The target is a metalloregulator ArsR/SmtB family transcription factor from an unclassified Spirosoma, possibly just one domain of it.

Target sequence: MPNLSIDRAADVLKAVAHPSRIRIVLALTQQASINVSSLQQQLQLEQSLLSQHLTKLKDKKILISQRQGSEIYYSLADPTVVDVLQLMLILTESKRKHRV

Starting nanobody, numbered sequentially along the chain: QVQLQESGGGLVQAGGSLRLSCKASGIIISSLPMTWYRQAPGKERELVALIATHGLTYTVDSVKGRFTISRDNVQNTVYLEMNNLKPEDTAVYYCNAENTLGQTGYWGQGTQVTVSS

Here is the predicted structure of the unmutated complex.
Amino acid sequence: MPNLSIDRAADVLKAVAHPSRIRIVLALTQQASINVSSLQQQLQLEQSLLSQHLTKLKDKKILISQRQGSEIYYSLADPTVVDVLQLMLILTESKRKHRV
Amino acid sequence: QVQLQESGGGLVQAGGSLRLSCKASGIIISSLPMTWYRQAPGKERELVALIATHGLTYTVDSVKGRFTISRDNVQNTVYLEMNNLKPEDTAVYYCNAENTLGQTGYWGQGTQVTVSS
């Protein structure tokens, strides 16, 4: 039987409700996993700020991390959030062009 | 070099069906959202359908139940199945590969669909 969790949905939405965190999630659509230095360079975020965003996404189980040598790699724990974000972005852009 | 090539357009009678294809080269579409837009004469380009990276689809209300977007990752091709076509569906249909990281997206050249009454 389907098992709905409104609390989980709210946690996910709050965790991605930030431009930098949306960009992090979308970057992981293009690569299966990314180390912190590569992500910092792609997004041009200050390292301490990037670390705070990654921690927030990991704490809500949107990302997972794995240490490989001296580096930590992040990947998506649940790819469903990507599709929701893509839908929102495309519809938002379409409404701007569709508006009269 | 990235290219999106639309095909499958043409002239069809009202109530008929067409299947549009968008073959991509130079990019792998399995990691991108893909969209169909259309532009009728004298009108602005409008969204028709989208398919997100992991399979979520959306179609606009005016074509819901009649149009279906799908993707074949092996063939690197996006489809738009159009059924029960109406004269108001007459337009140039464009395939688009959206890049959500702020990089330039890619557009096809379009394919004409003409629905006669």

All structures and binding effects here are computed and would need confirming by experiment.

Applied to the starting binder, S31I+P33V+H54G is predicted to be beneficial for binding. In CDR1, Ser31 only grazes the target's Thr29, whereas Ile31 makes a backbone hydrogen bond to its Gln30. Val33 covers target Gln86 and Ile90 as proline did. In CDR2, Gly54 gives up the histidine's contacts with target Pro79 and Val82 but keeps a backbone bond to Asp83. Nearby, the binder's Thr53 trades contacts with Thr29 and Asp83 for packing on Gln86. No single change can be credited, and all three enter the parent sequence.

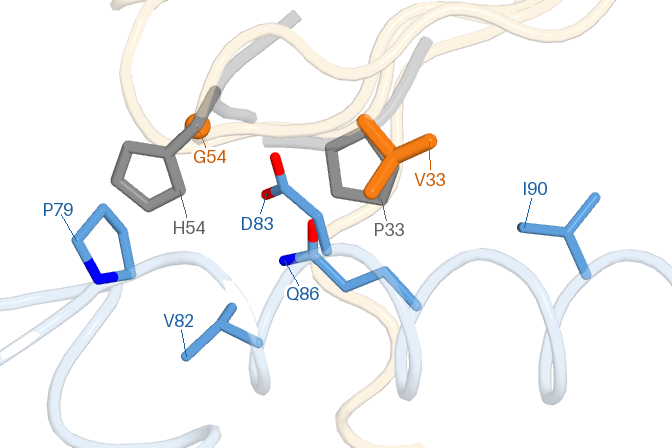
H54G and P33V near target Pro79, Asp83, Gln86 and Ile90, with old side chains gray, new ones orange and target residues blue. In every panel, a dashed line is a polar contact in that particular model; a bond that most other predictions lack is treated as absent in the text.

A52K+T53Y+N99T likely disfavors complex formation strongly, and the model cannot place the binder with confidence. In the parent, Ala52 sits against target Asp83, Thr53 hydrogen-bonds to target Gln86, and Asn99 in CDR3 just brushes the target's Gln30. Lysine could in principle pair with Asp83, but two large side chains may crowd this close-fitting stretch of CDR2.

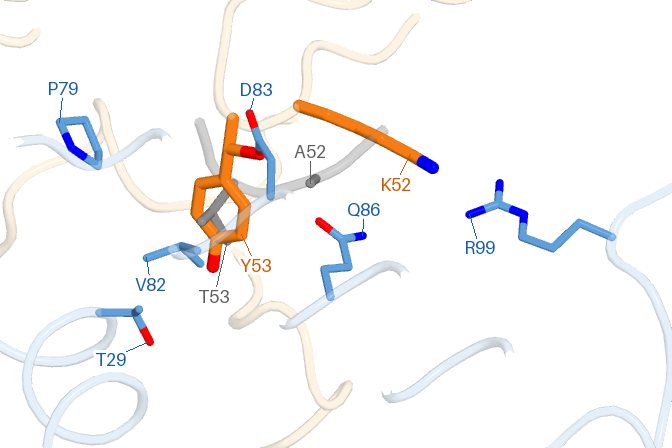
T53Y and A52K beside target Thr29, Asp83 and Gln86.

In this model, T53L+G55Y+T100Y appears to leave the binder far worse at binding, with no reliable bound arrangement. Leucine lacks the hydroxyl with which Thr53 can bond to target Gln86. Tyrosines replace Gly55, whose backbone binds target Asp83, and Thr100, which rests on target Leu89 and Ile90. Lost polar pairing or added bulk could be responsible.

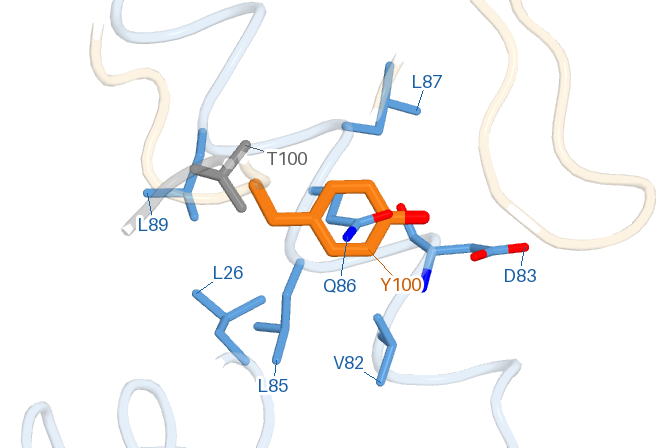
T100Y laid onto the parent's pose, near target Leu26, Gln86 and Leu89.

With G105D, the binder is expected to bind more tightly. Neither glycine nor aspartate at this CDR3 position touches the target consistently, so the contacts do not explain the gain. Asp105 joins the parent sequence.

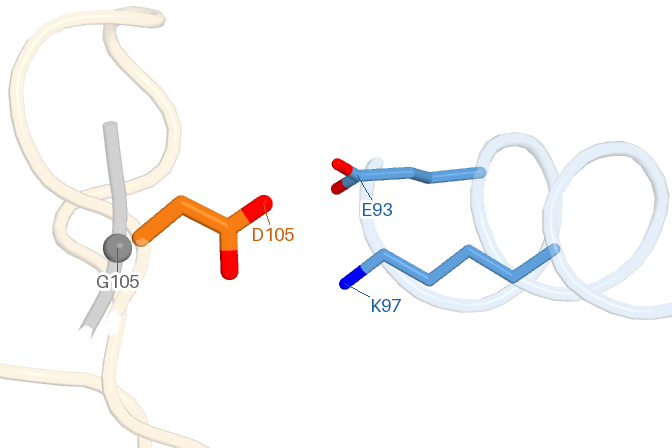
G105D with target Glu93 and Lys97.

The L101K+D105Y change is predicted to hurt binding badly, leaving the complex poorly defined. The binder's Leu101 packs against target Leu26, and lysine would bring a charge to that hydrophobic contact. Tyrosine also removes the helpful Asp105, so either change may contribute.

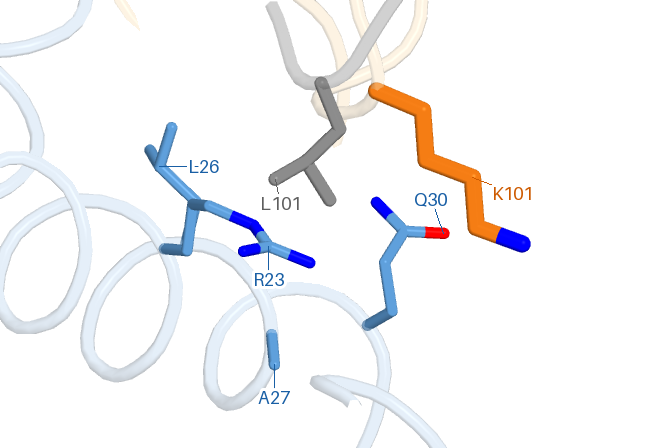
L101K near target Arg23, Leu26, Ala27 and Gln30.

Swap in V33L+N96W and the binder ends up much weaker in the prediction, with no dependable docking. Val33 fits against target Gln86 and Ile90, where a longer leucine may not sit as well. The binder's Asn96 has no lasting target contact, but tryptophan there could disturb the base of CDR3.

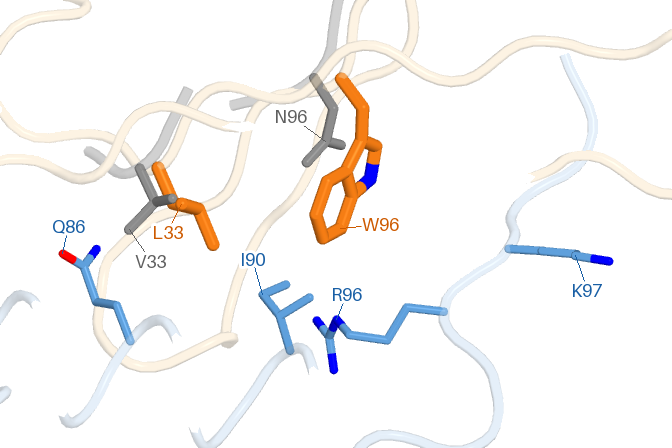
V33L and N96W with target Gln86, Ile90, Arg96 and Lys97.

Applied to this binder, N99T+T100W is predicted to be highly detrimental. Thr99 loses the packing that Asn99 has on target Gln30. Trp100 still reaches target Leu89 and Ile90 but drops the threonine's contact with Gln86. The binder's Ile31 also loses its backbone bond to Gln30, although Leu101 picks up target Ala27. The extra hydrophobic surface apparently does not make up for weaker engagement of these glutamines.

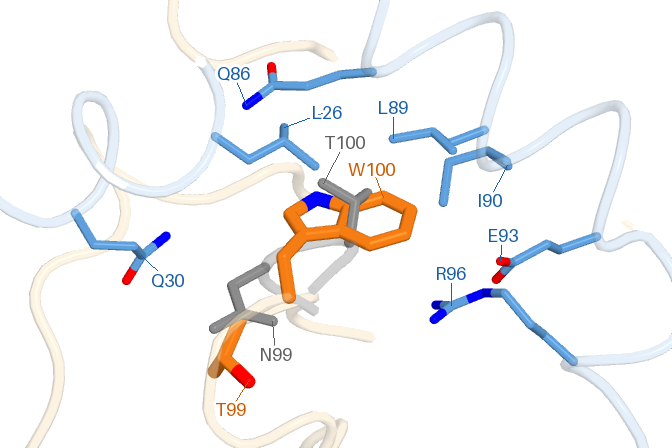
T100W and N99T among target Gln30, Gln86, Leu89 and Ile90.

G55E likely works heavily against complex formation, and no trustworthy complex emerges. The parent's Gly55 hydrogen-bonds through its backbone to target Asp83. Glutamate would put a negative charge beside that carboxylate, and may also resist a backbone shape that glycine adopts easily.

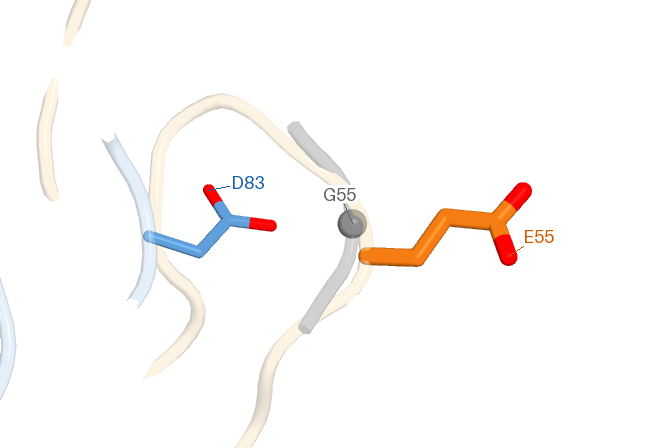
G55E next to target Asp83.

In this model, G55A+L101M appears to make the binder much worse at binding. Ala55 keeps the backbone bond to target Asp83, and Met101 lies on target Leu26 as leucine did, so the contacts do not account for the drop. Strain in the CDR2 turn is one possibility, but the two changes cannot be separated.

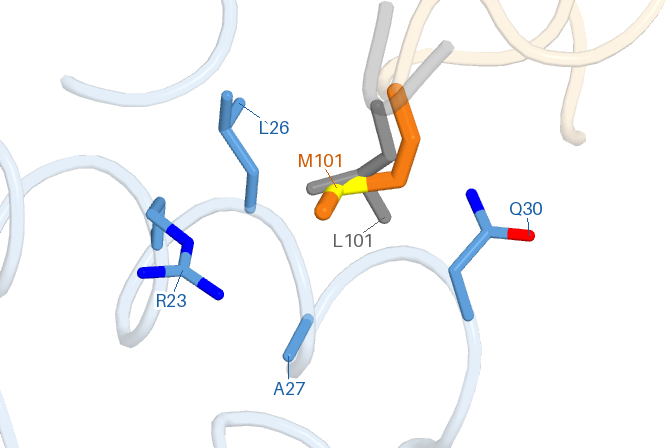
L101M near target Arg23, Leu26, Ala27 and Gln30.

With T53R+Y58P, the binder is expected to bind far less tightly, and its position on the target becomes uncertain. Arginine is much longer than Thr53 and probably cannot reproduce its close bonding to target Gln86. Proline removes the ring that Tyr58 lays on target Leu87 and Leu91, and may distort the binder's strand.

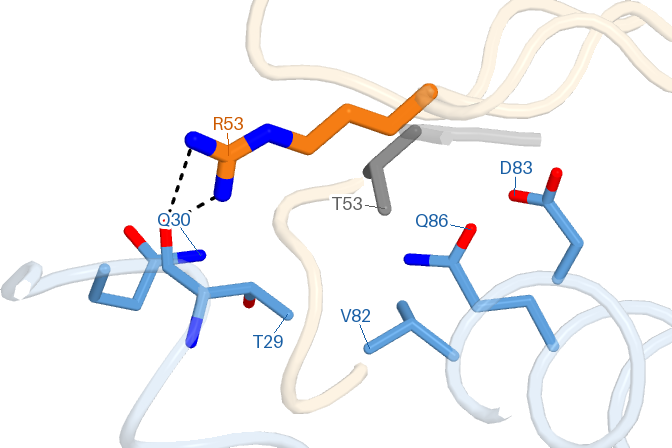
T53R near target Thr29, Asp83 and Gln86.

The Y58R+L101Y change is predicted to hurt binding severely, and the model settles on no convincing complex. Arginine puts a charge where Tyr58 covers target Leu87 and Leu91, a plausible mismatch. Tyr101 replaces the leucine on target Leu26, but its own effect cannot be read from this pair.

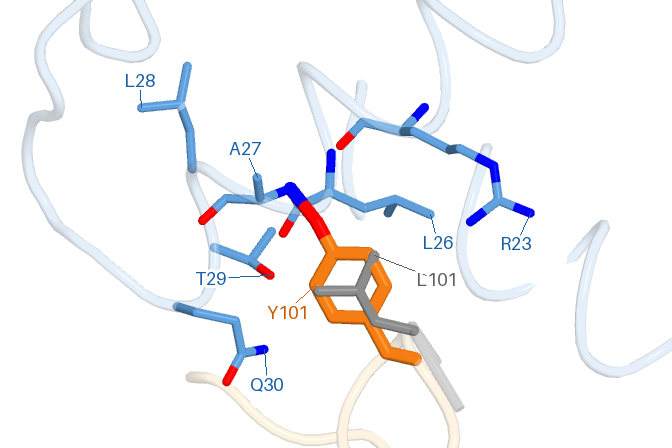
L101Y near target Leu26, Ala27 and Gln30.

Swap in I31M+G55K+L101F and the modelled binder ends up far weaker, without a well-defined binding position. The parent's Ile31 and Gly55 bond through their backbones to target Gln30 and Asp83, respectively, while Leu101 meets target Leu26. Phenylalanine preserves hydrophobic character, so lysine in the CDR2 turn is a reasonable suspect despite a charge that complements Asp83.

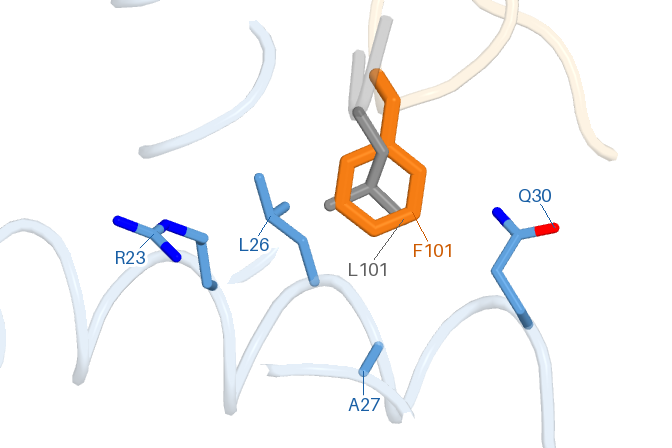
L101F near target Arg23, Leu26, Ala27 and Gln30.

Applied to this binder, E98L+L101Y is predicted to benefit binding. Leu98 keeps the glutamate's packing on target Ile90 while removing a negative charge close to target Glu93. Tyr101 reaches beyond the target's Leu26 to Ala27, Gln30 and Leu43, and hydrogen-bonds to Gln42. The binder's Thr100 gains a bond to Gln86 but leaves Ile90, and Ile31 packs on Gln30 in place of Asn99. Less repulsion and wider coverage may both help, and the earlier loss with Y58R+L101Y now points toward Arg58. Both changes are kept.

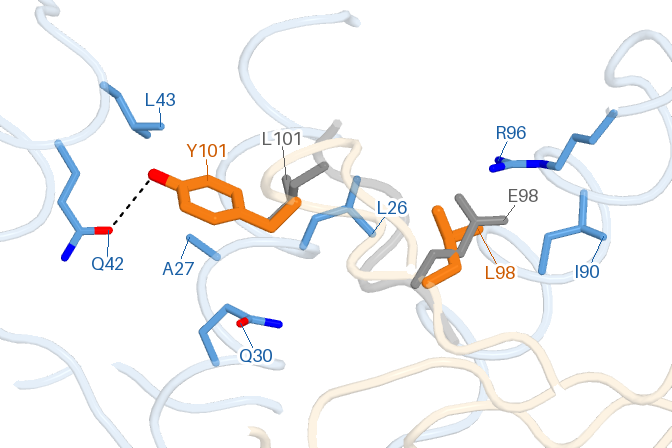
L101Y and E98L with target Leu26, Ala27, Gln30, Gln42, Leu43 and Ile90.

A52L+T100I likely disfavors complex formation by a wide margin, giving no credible bound structure. Leucine may be too large for the place Ala52 occupies against target Asp83. Isoleucine is branched like Thr100 but has no hydroxyl to offer target Gln86, which the threonine hydrogen-bonds to and packs against.

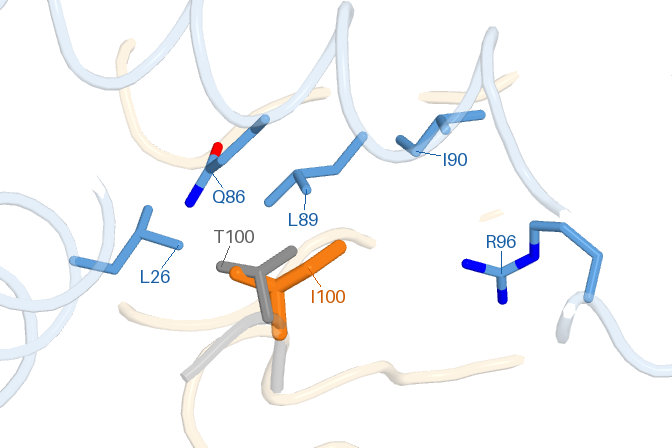
T100I near target Leu26, Gln86, Leu89 and Ile90.

In this model, L50H+G54L+Y101R appears to leave the binder far worse at binding and unable to dock reliably. Histidine brings polarity to the contact between Leu50 and target Leu87 and Ile90. Arginine replaces the Tyr101 ring on the largely hydrophobic patch around target Leu26. Either could explain the loss, so little can be said about Leu54 beside target Asp83.

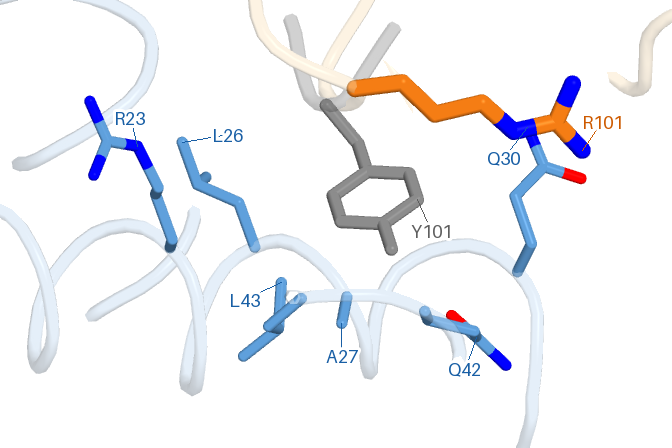
Y101R near target Arg23, Leu26, Gln42 and Leu43.

With G54F+G102Y, the binder is expected to bind more tightly. Phe54 retains glycine's backbone bond to target Asp83 and adds packing on the target's Thr29, Leu76, Pro79, Val82 and Asp83. Tyr102 rests on target Gln30, where glycine had no steady contact. The binder's Thr53 exchanges packing on Gln86 for a backbone bond to Asp83, and Leu56 gains contact with target Val84 and Leu87. Filling a mostly nonpolar site with the Phe54 ring is a plausible source of the gain, though Tyr102 may share in it. Both enter the parent sequence.

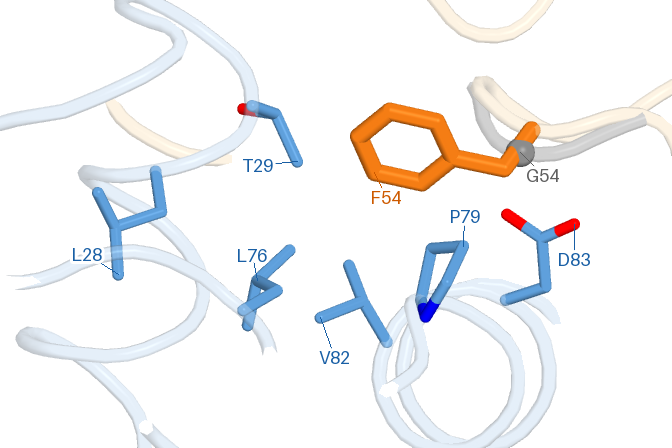
G54F among target Thr29, Leu76, Pro79, Val82 and Asp83.

The G55N+Y102W change is predicted to be roughly neutral for binding. Asn55 keeps the backbone bond to target Asp83, Trp102 only skims target Gln30, and the binder's Leu56 slips off target Leu87. Asparagine adopts glycine-like backbone shapes more readily than most residues, which may be why it is tolerated here. The parent sequence is retained.

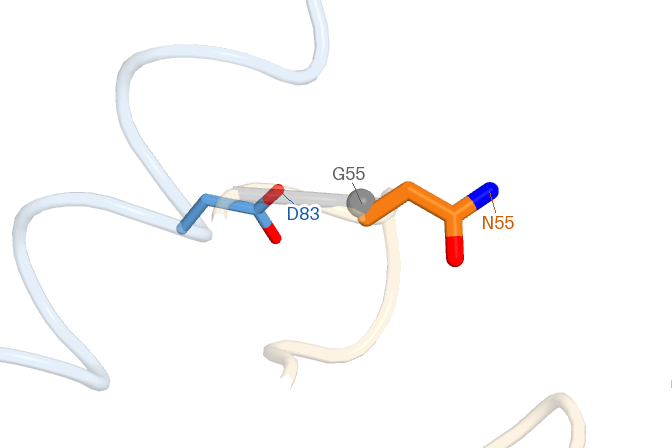
G55N next to target Asp83.

Swap in V33W+G55A and the binder is predicted to end up much weaker, with no confidently placed complex. Tryptophan probably overfills the space Val33 occupies against target Gln86 and Ile90. Alanine may also strain the turn that binds target Asp83, consistent with the earlier loss involving G55A.

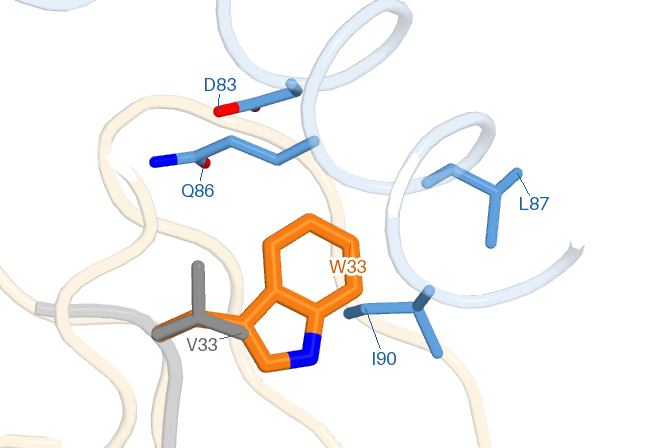
V33W near target Asp83, Gln86, Leu87 and Ile90.

The best design is the parent sequence last updated by G54F+G102Y. Relative to the start it carries S31I+P33V+H54F+E98L+L101Y+G102Y+G105D, and it is predicted to bind far better, with a confidently modelled interface.

Final sequence: QVQLQESGGGLVQAGGSLRLSCKASGIIISILVMTWYRQAPGKERELVALIATFGLTYTVDSVKGRFTISRDNVQNTVYLEMNNLKPEDTAVYYCNALNTYYQTDYWGQGTQVTVSS

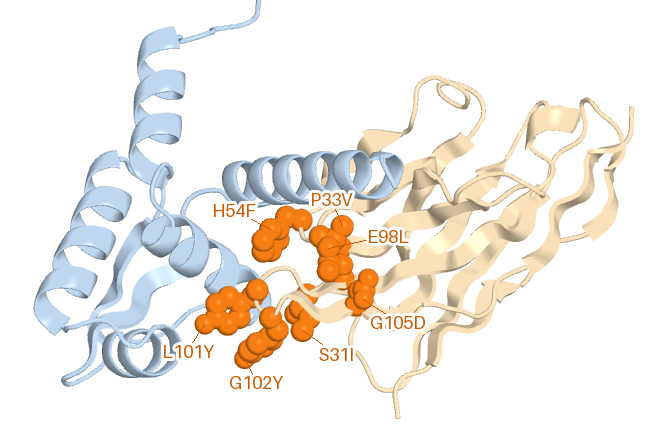
The whole final complex, with the target pale blue, the binder pale orange and side chains that differ from the start as orange spheres.

The predictions favor a binder that grips the target helix running from Asp83 to Leu91. Binder residues 53 to 56 hold Asp83 through backbone hydrogen bonds, supported by a small Ala52 and by glycine, or perhaps asparagine, at 55. Thr53 and Thr100 supply compact polar partners for target Gln86. Val33, Leu50, Leu56, Tyr58 and Leu98 cover the hydrophobic face formed by target Val84, Leu87, Ile90 and Leu91.

Aromatic rings are favored where there seems to be room: Phe54 against target Leu76, Pro79 and Val82, and Tyr101 across target Leu26, Ala27 and Leu43, with a bond to Gln42. The binder's Ile31, Asn99 and Tyr102 gather around target Gln30, and its Asp105 is favored for reasons the contacts leave open.

The predictions argue most directly against glutamate at binder position 55. With less certainty, because these changes came in combinations, they also discourage alanine or long side chains at 55, added bulk at 33, 52, 53 and 100, polar or charged replacements at 50, positive charges at 58 and 101, and an acidic residue at 98 near target Glu93.